The target is an NlpC/P60 domain-containing protein from Burkholderiaceae.

Target sequence: MTYIDLLGVPFELGGRGPDSFDCYGLVMHLTELATGKRPPDYGVSGDAARIGAMMACARVFWKKLDGPKPGCCVLFRMGRHINHCGYVIDANRFIHAWDKTGGVTIERLSDWEKSKRVFGFYEYQHAE

Starting minibinder sequence: QKLSRKERLKLFYASKEVVLSFIDEGAELDVEEMVDRVVKKFPDIEGIEEIAEEIMKDAKEYLQ

Predicted complex (target, then binder):
């Protein structure tokens, strides 16, 4: 799977592709491309606390991993809340749609670990 | 103890409703109370209390 065509796609709250993504919209899109199964949408909110709550509830579809694995979701703590996510592409890189950069970028897990923003890694469970 | 996809969807929506109601009321996130509210909705599903507890602990941690 190549990620080059996704770079620079704009960030938009509620974006689910192809013209824009928010953080979870990109994770849903890539998980579907990789597995053939689209994770359920947890909803859209501009409120950080409500996003965190919805991500926690969506955990019923995801299994916590001991570390990064290509194709898994990474959750980030952004200030006080865990309300941002990305998609792991290899041992040290992830792709995400982020408001601060205005769109889809690839960044290093090690950089986000140094700033203590990495919360955990999760694998989508699509079995019945 | 494995929930079906349909059961997981029901748990997801019920849990979301409960957590968001606490946020909307400005209430402190009480894990035991939130779990109780969800579990009462599904008296016929075995093992749901453990899963609901994991969800509500995560919700409290995520919103610290």
């Amino acid at each position: 799977m190549t990620y080059i065509d996704l770079l620079g796609v704009p960030f938009e709250l509620g974006g689910r592709g192809p013209d824009s993504f928010d953080c979870y919209g990109l994770v849903m899109h890539l998980t579907e491309l990789a597995t053939g199964k689209r994770p359920p949408d947890y909803g859209v909110s501009g409120d950080a606390a409500r996003i965190g709550a919805m991500m926690a509830c969506a955990r019923v579809f995801w299994k916590k991993l001991d570390g990064p694995k290509p194709g898994c979701c990474v959750l980030f703590r952004m200030g006080r809340h865990i309300n941002h996510c990305g998609y792991v592409i290899d041992a040290n890189r992830f792709i995400h749609a982020w408001d601060k950069t205005g769109g889809v970028t690839i960044e290093r897990l090690s950089d986000w670990e140094k700033s203590k923003r990495v919360f955990g890694f999760y694998e989508y469970q699509h079995a019945e | 103890q494995k929930l079906s996809r349909k059961e997981r969807l029901k748990l997801f929506y019920a849990s979301k409703e409960v957590v968001l109601s606490f946020i909307d009321e400005g209430a402190e996130l009480d894990v035991e109370e939130m779990v109780d509210r969800v579990v009462k909705k599904f008296p016929d599903i075995e093992g749901i209390e453990e899963i609901a507890e994991e969800i509500m602990k995560d919700a409290k941690e995520y919103l610290q």

All structures and effects on binding described here are computed predictions, not measurements.

## S4R and Y62W

Binder S4 has no stable target contact, while Y62 nestles among target M55, A56, L75, I82 and F119 and shares a backbone hydrogen bond with I82. The mutant ranks worse, so the start remains the working design. R4 only grazes target E128. W62 keeps the packing partners but loses the bond, perhaps because its larger ring shifts the backbone.

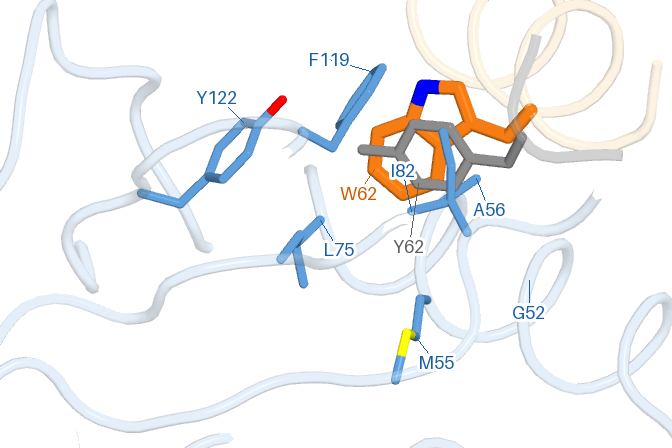
Y62W, with the old side chain gray, the new one orange, and target residues including M55, I82 and F119 blue. Throughout, dashed lines are the polar contacts of just the one model drawn; the text goes by what most predictions agree on, which may be fewer bonds.

## E61Y and Q64G

Binder E61 rests on target F119, and Q64 hydrogen-bonds through its backbone to target R80. The pair is predicted to be harmless, but brings no gain and is not kept. Y61 adds packing on target I82 and a hydrogen bond to R77, possibly offset by binder L63 leaving target G52 and A53. G64 retains the backbone bond, which needs no side chain.

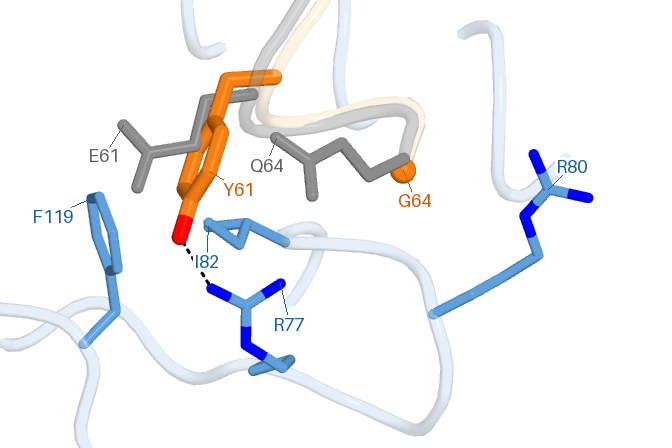
E61Y and Q64G beside target R77, R80, I82 and F119.

## L9P and L63Y

Binder L9 touches target P40 and F61; binder L63 touches target A49, G52 and A53. The design ranks about level with the start, which stays. P9 loses P40, while Y63 loses G52 and gains a backbone hydrogen bond to target H81, so the changes may cancel.

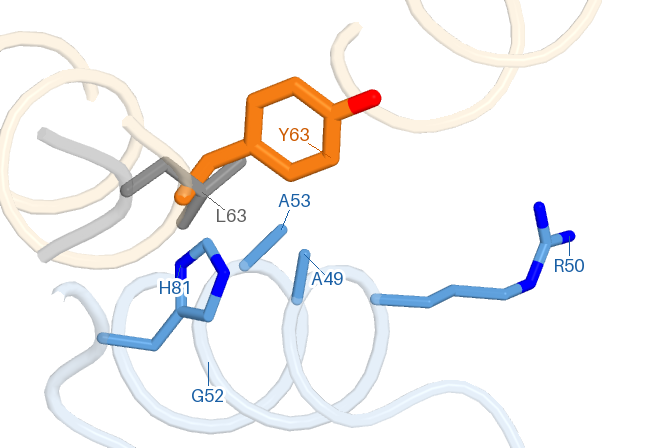
L63Y near target A49, G52, A53 and H81.

## R5F and A59M

Binder R5 only skims target P40 and E128, and binder A59 scarcely reaches target A56. This design outperforms the start in silico and becomes the working design. F5 lies against target P40, F61 and A127, and M59 against target A53 and A56. Both plausibly bury more nonpolar surface, though neither can be credited alone.

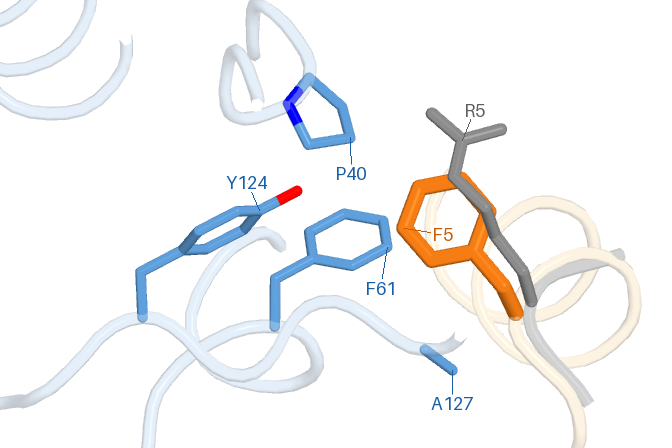
R5F among target P40, F61, Y124 and A127.

## F12L and S15I

Binder F12 sits among target Y42, C57, A58 and F61, with binder S15 also on C57. The mutant comes out far behind the working design in the prediction. L12 trades Y42 for target V60. I15 keeps C57, but binder V19 and I55 lose it. Removing the ring or crowding C57 could be responsible.

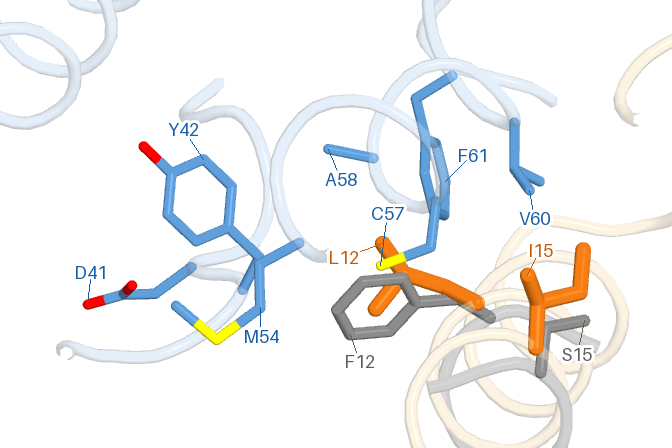
F12L and S15I with target Y42, C57, V60 and F61.

## F12V and L63E

These mutations replace the binder's ring between target Y42 and F61 and its leucine on target A49 and G52. Binding is predicted to be much weaker. V12 keeps the ring's partners but probably fills less space. E63 merely brushes target R77 and R80, leaving the nonpolar patch, and binder Y62 loses its backbone bond to target I82.

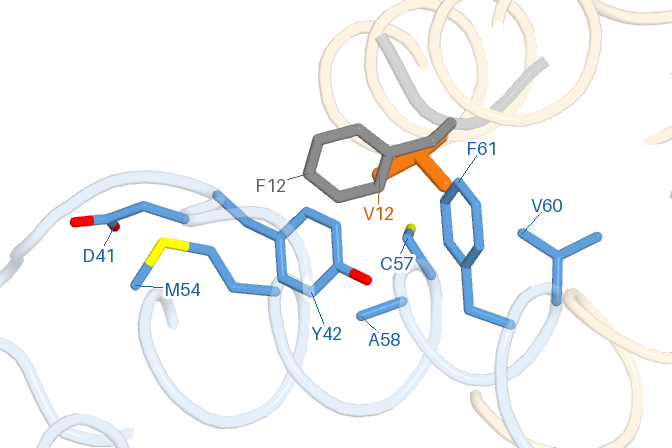
F12V among target Y42, C57, A58 and F61.

## L20Y and Y62F

Binder L20 lies on target R50 and M54, while Y62 occupies the target pocket around L75 and I82. The design ranks far worse. Y20 hydrogen-bonds to the R50 backbone but leaves M54, F62 loses the backbone bond to I82, and binder K16 loses its packing. The bulkier residue 20 may unsettle the fit.

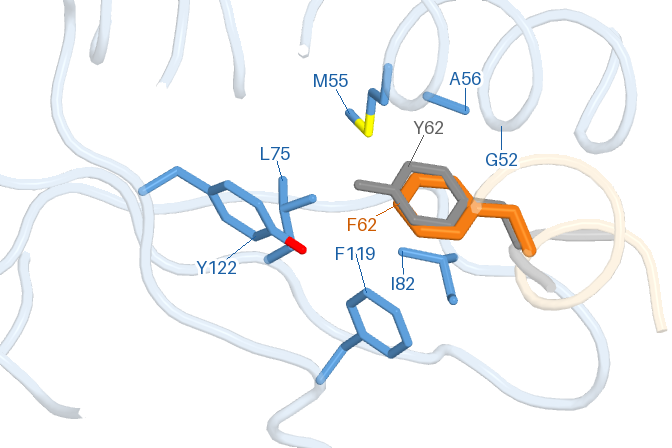
Y62F among target M55, L75, I82 and F119.

## R8M and F12I

Binder R8 contacts target V60 and F61 and hydrogen-bonds to the Q125 backbone; binder F12 also touches F61, along with Y42, C57 and A58. The pair is predicted to be very harmful. The binder cannot be placed reliably, so there are no contacts to explain why.

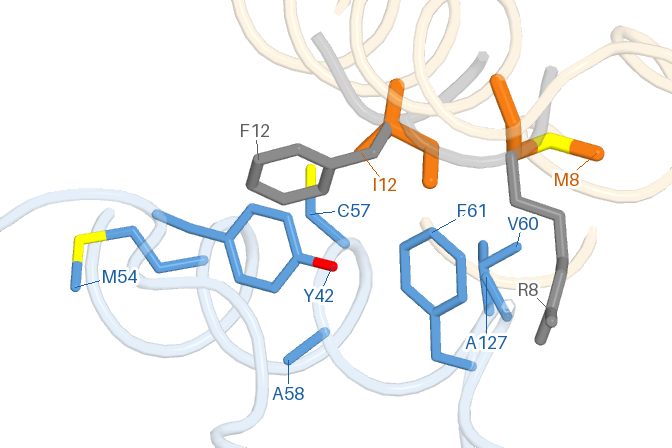
R8M and F12I with target Y42, C57, V60 and F61.

## V19A and L63V

Binder V19 touches target C57, and L63 meets target A49 and G52. The design comes out far ahead in the prediction, and both mutations join the working design. A19 makes little contact, while V63 adds target A53 and a backbone hydrogen bond to H81. Binder I23 now reaches target A49, Y62 reaches target G52, and R8 bonds to the target's V60 backbone. Smaller side chains may let the helices settle closer.

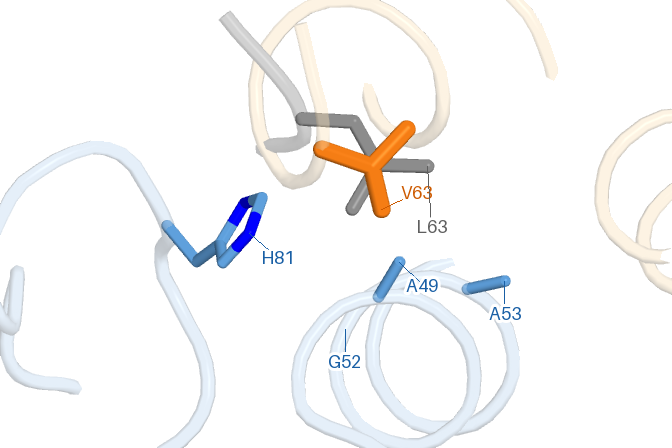
L63V beside target A49, G52, A53 and H81.

## R8K and K16Q

Binder R8 and K16 hydrogen-bond to the target backbone at V60 and Y42, respectively. The mutant greatly underperforms the new working design in silico. Q16 preserves the lysine's contacts, but K8 loses its bond and binder I55 leaves V60. That loss or the missing charge at 16 may matter.

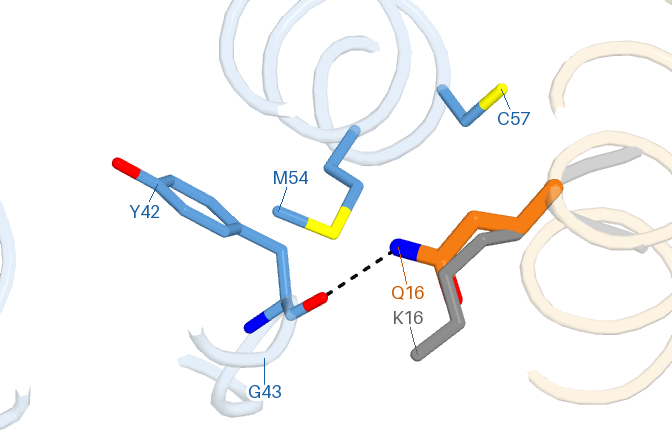
K16Q near target Y42, G43, M54 and C57.

## L20F and Y62F

Binder L20 covers target R50 and M54, and Y62 fills the pocket at target I82. This design ranks worse. F20 adds target A53 and F62 retains every contact, but binder R8 loses its hydrogen bond and K16 leaves target C57. The cost could lie in extra bulk at 20 or the missing hydroxyl at 62.

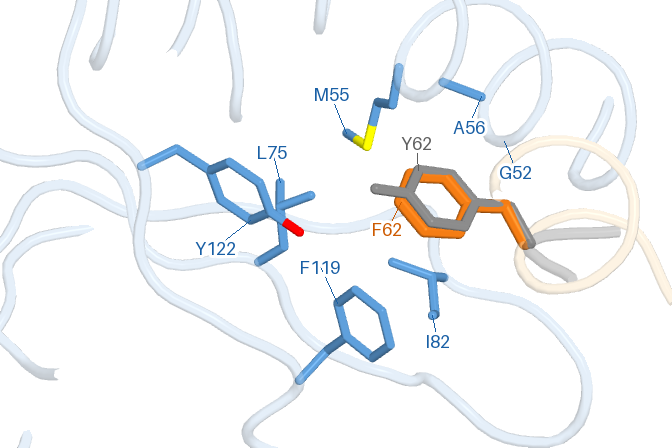
Y62F with target G52, M55, I82 and F119.

## K16Q and L20F

Binder K16 contacts target Y42, M54 and C57, one turn from L20 on target R50 and M54. The mutant is predicted to bind much more weakly. All these contacts persist and F20 adds target A53, so the contacts do not explain the drop.

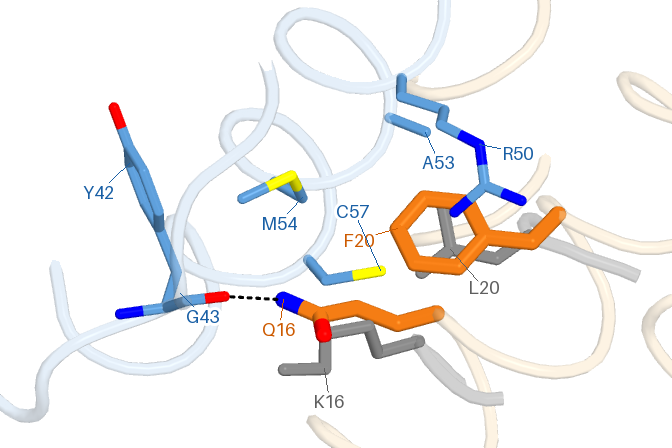
K16Q and L20F along target Y42, R50, M54 and C57.

## L9I and S15I

Binder L9 spans target P40 and F61, and S15 meets target C57. The prediction puts this design far behind. I9 loses P40; I15 holds C57, but binder I55 again loses it. Despite a few new contacts elsewhere, beta-branched side chains may fit this helix poorly.

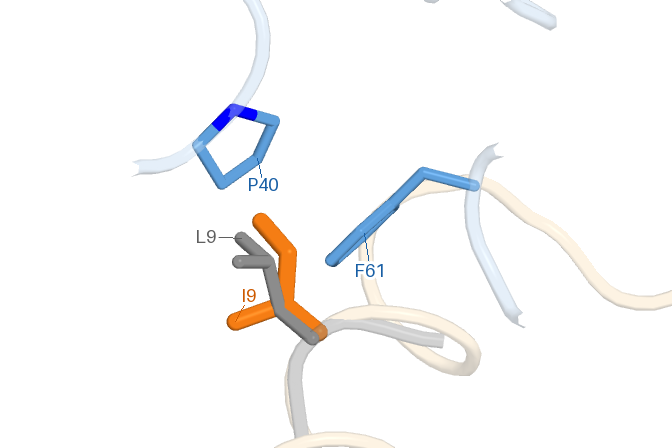
L9I next to target P40 and F61.

## L11V and L20E

Binder L11 leans on target V60, and L20 on target R50 and M54. The design ranks far worse. V11 has no lasting contact, E20 exchanges packing for a salt bridge to R50, and binder K16 loses its bond to target Y42. The charge pair seems a poor substitute for nonpolar contact.

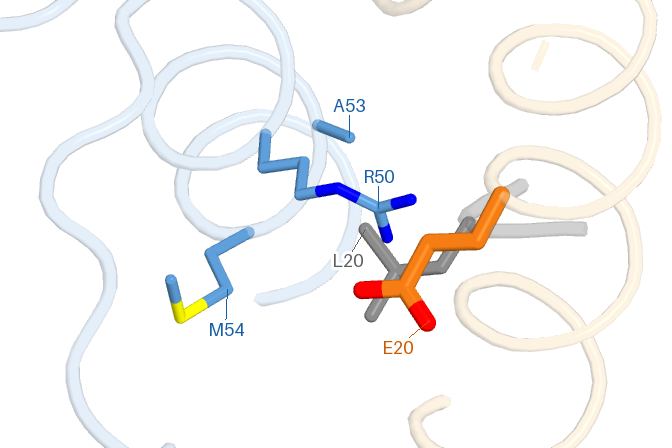
L20E facing target R50, A53 and M54.

## F5S and L9F

Binder F5 and L9 share target P40 and F61, with F5 also on target A127. The mutant underperforms in silico. F9 keeps the leucine's partners, while S5 only grazes A127, suggesting that a ring at 9 cannot replace the one at 5.

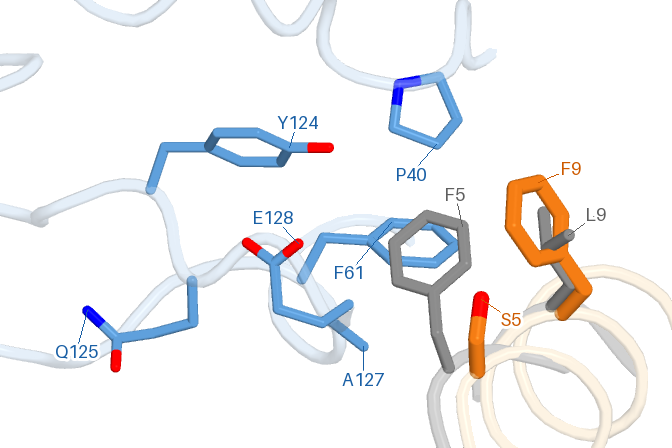
F5S and L9F near target P40, F61 and A127.

## F5M and F12H

Binder F5 and F12 both lie against target F61. Replacing them is predicted to be harmful. M5 loses target P40 and A127. H12 keeps its neighbors and adds a hydrogen bond to the target's C57 backbone, which may not repay the burial of a polar ring.

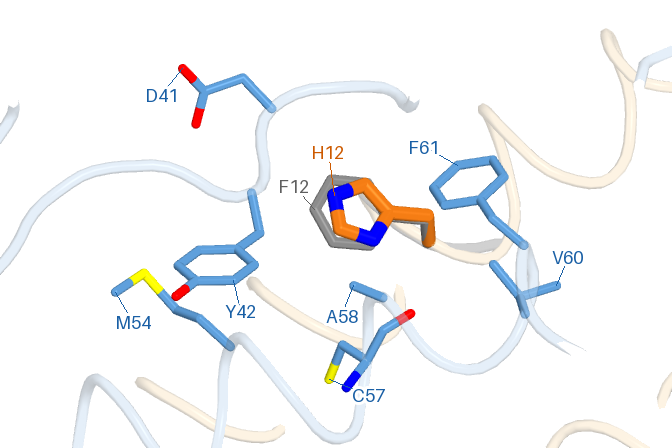
F12H among target Y42, C57, A58 and F61.

## E61K and Y62R

Binder E61 touches target F119, part of the pocket holding binder Y62. The design ranks far worse. K61 loses contact, and R62 bonds to the target's M55 backbone but gives up packing on G52, M55, L75 and F119. A charged side chain probably suits this hydrophobic pocket poorly.

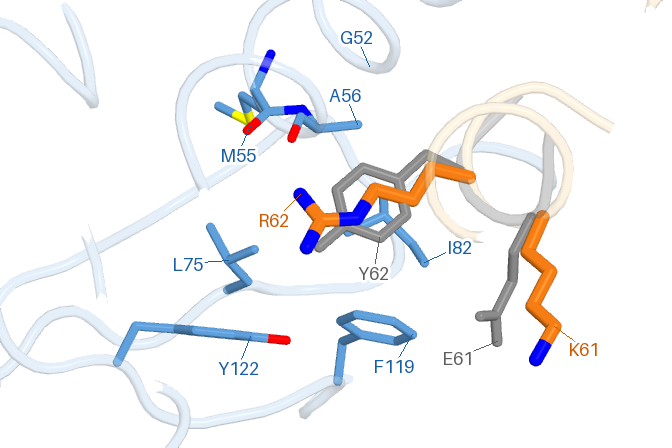
E61K and Y62R with target M55, L75, I82 and F119.

## F12H and M59Q

Binder F12 lies between target Y42 and F61, and M59 covers target A53 and A56. Predicted binding is much weaker. H12 and Q59 hydrogen-bond to the target backbone at C57 and A53, but Q59 loses A56. The new bonds apparently do not compensate for making both sites polar.

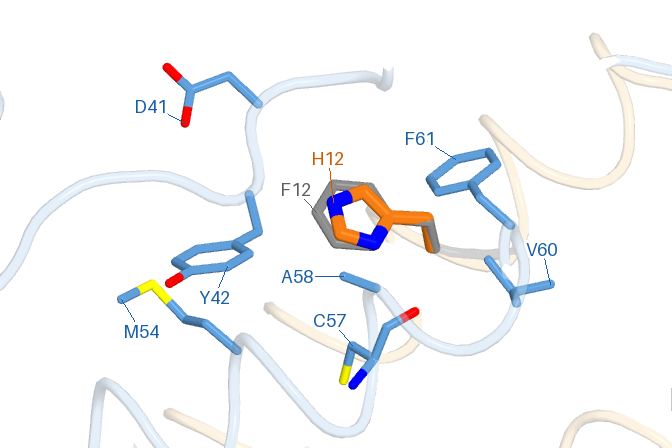
F12H beside target Y42, C57 and F61.

## D24E and D58E

Binder D24 and D58 form salt bridges with target R50 and R59, respectively. The mutant falls far behind in the prediction. E58 keeps its bridge, whereas E24 hardly meets R50, suggesting that length matters as well as charge.

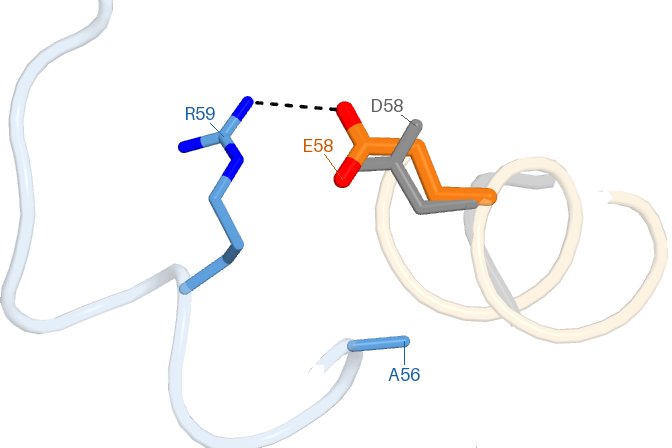
D58E near target A56 and R59.

## What the predictions favor

The best design carries R5F, V19A, A59M and L63V. It ranks far better than the start, and its interface is predicted with confidence.

Final sequence: QKLSFKERLKLFYASKEVALSFIDEGAELDVEEMVDRVVKKFPDIEGIEEIAEEIMKDMKEYVQ

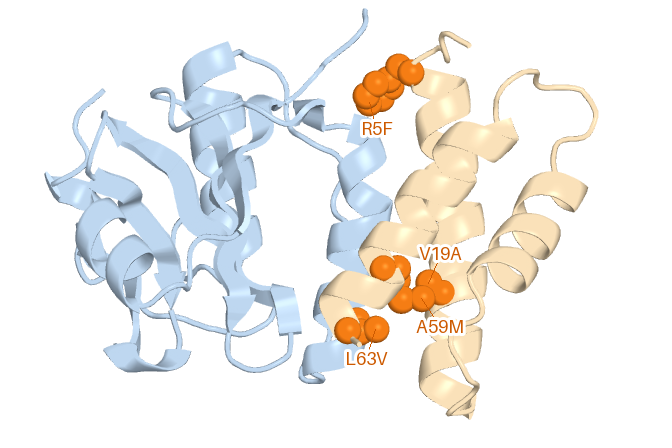
The final complex, with the target pale blue, the binder pale orange and the mutated side chains as orange spheres.

On the binder's first helix, the predictions favor nonpolar F5, L9 and F12 around target F61, and leucines at 11 and 20 against target V60 and M54. On the third helix, they favor M59 over target A53 and A56, and Y62 in the pocket at target L75, I82 and F119. Small residues, A19 and V63 together, appear to suit the surface around target A53.

The favored polar contacts are hydrogen bonds from binder R8 and K16 to the target backbone, salt bridges from D24 and D58 to target R50 and R59, and backbone bonds from the binder's last three residues to target R80, H81 and I82.

The predictions argue against replacing binder F12 or Y62, putting isoleucine at 15 or glutamine at 16, making 20 aromatic or acidic, and lengthening both aspartates. Every mutation comes paired with another, so these single-position preferences remain inferences.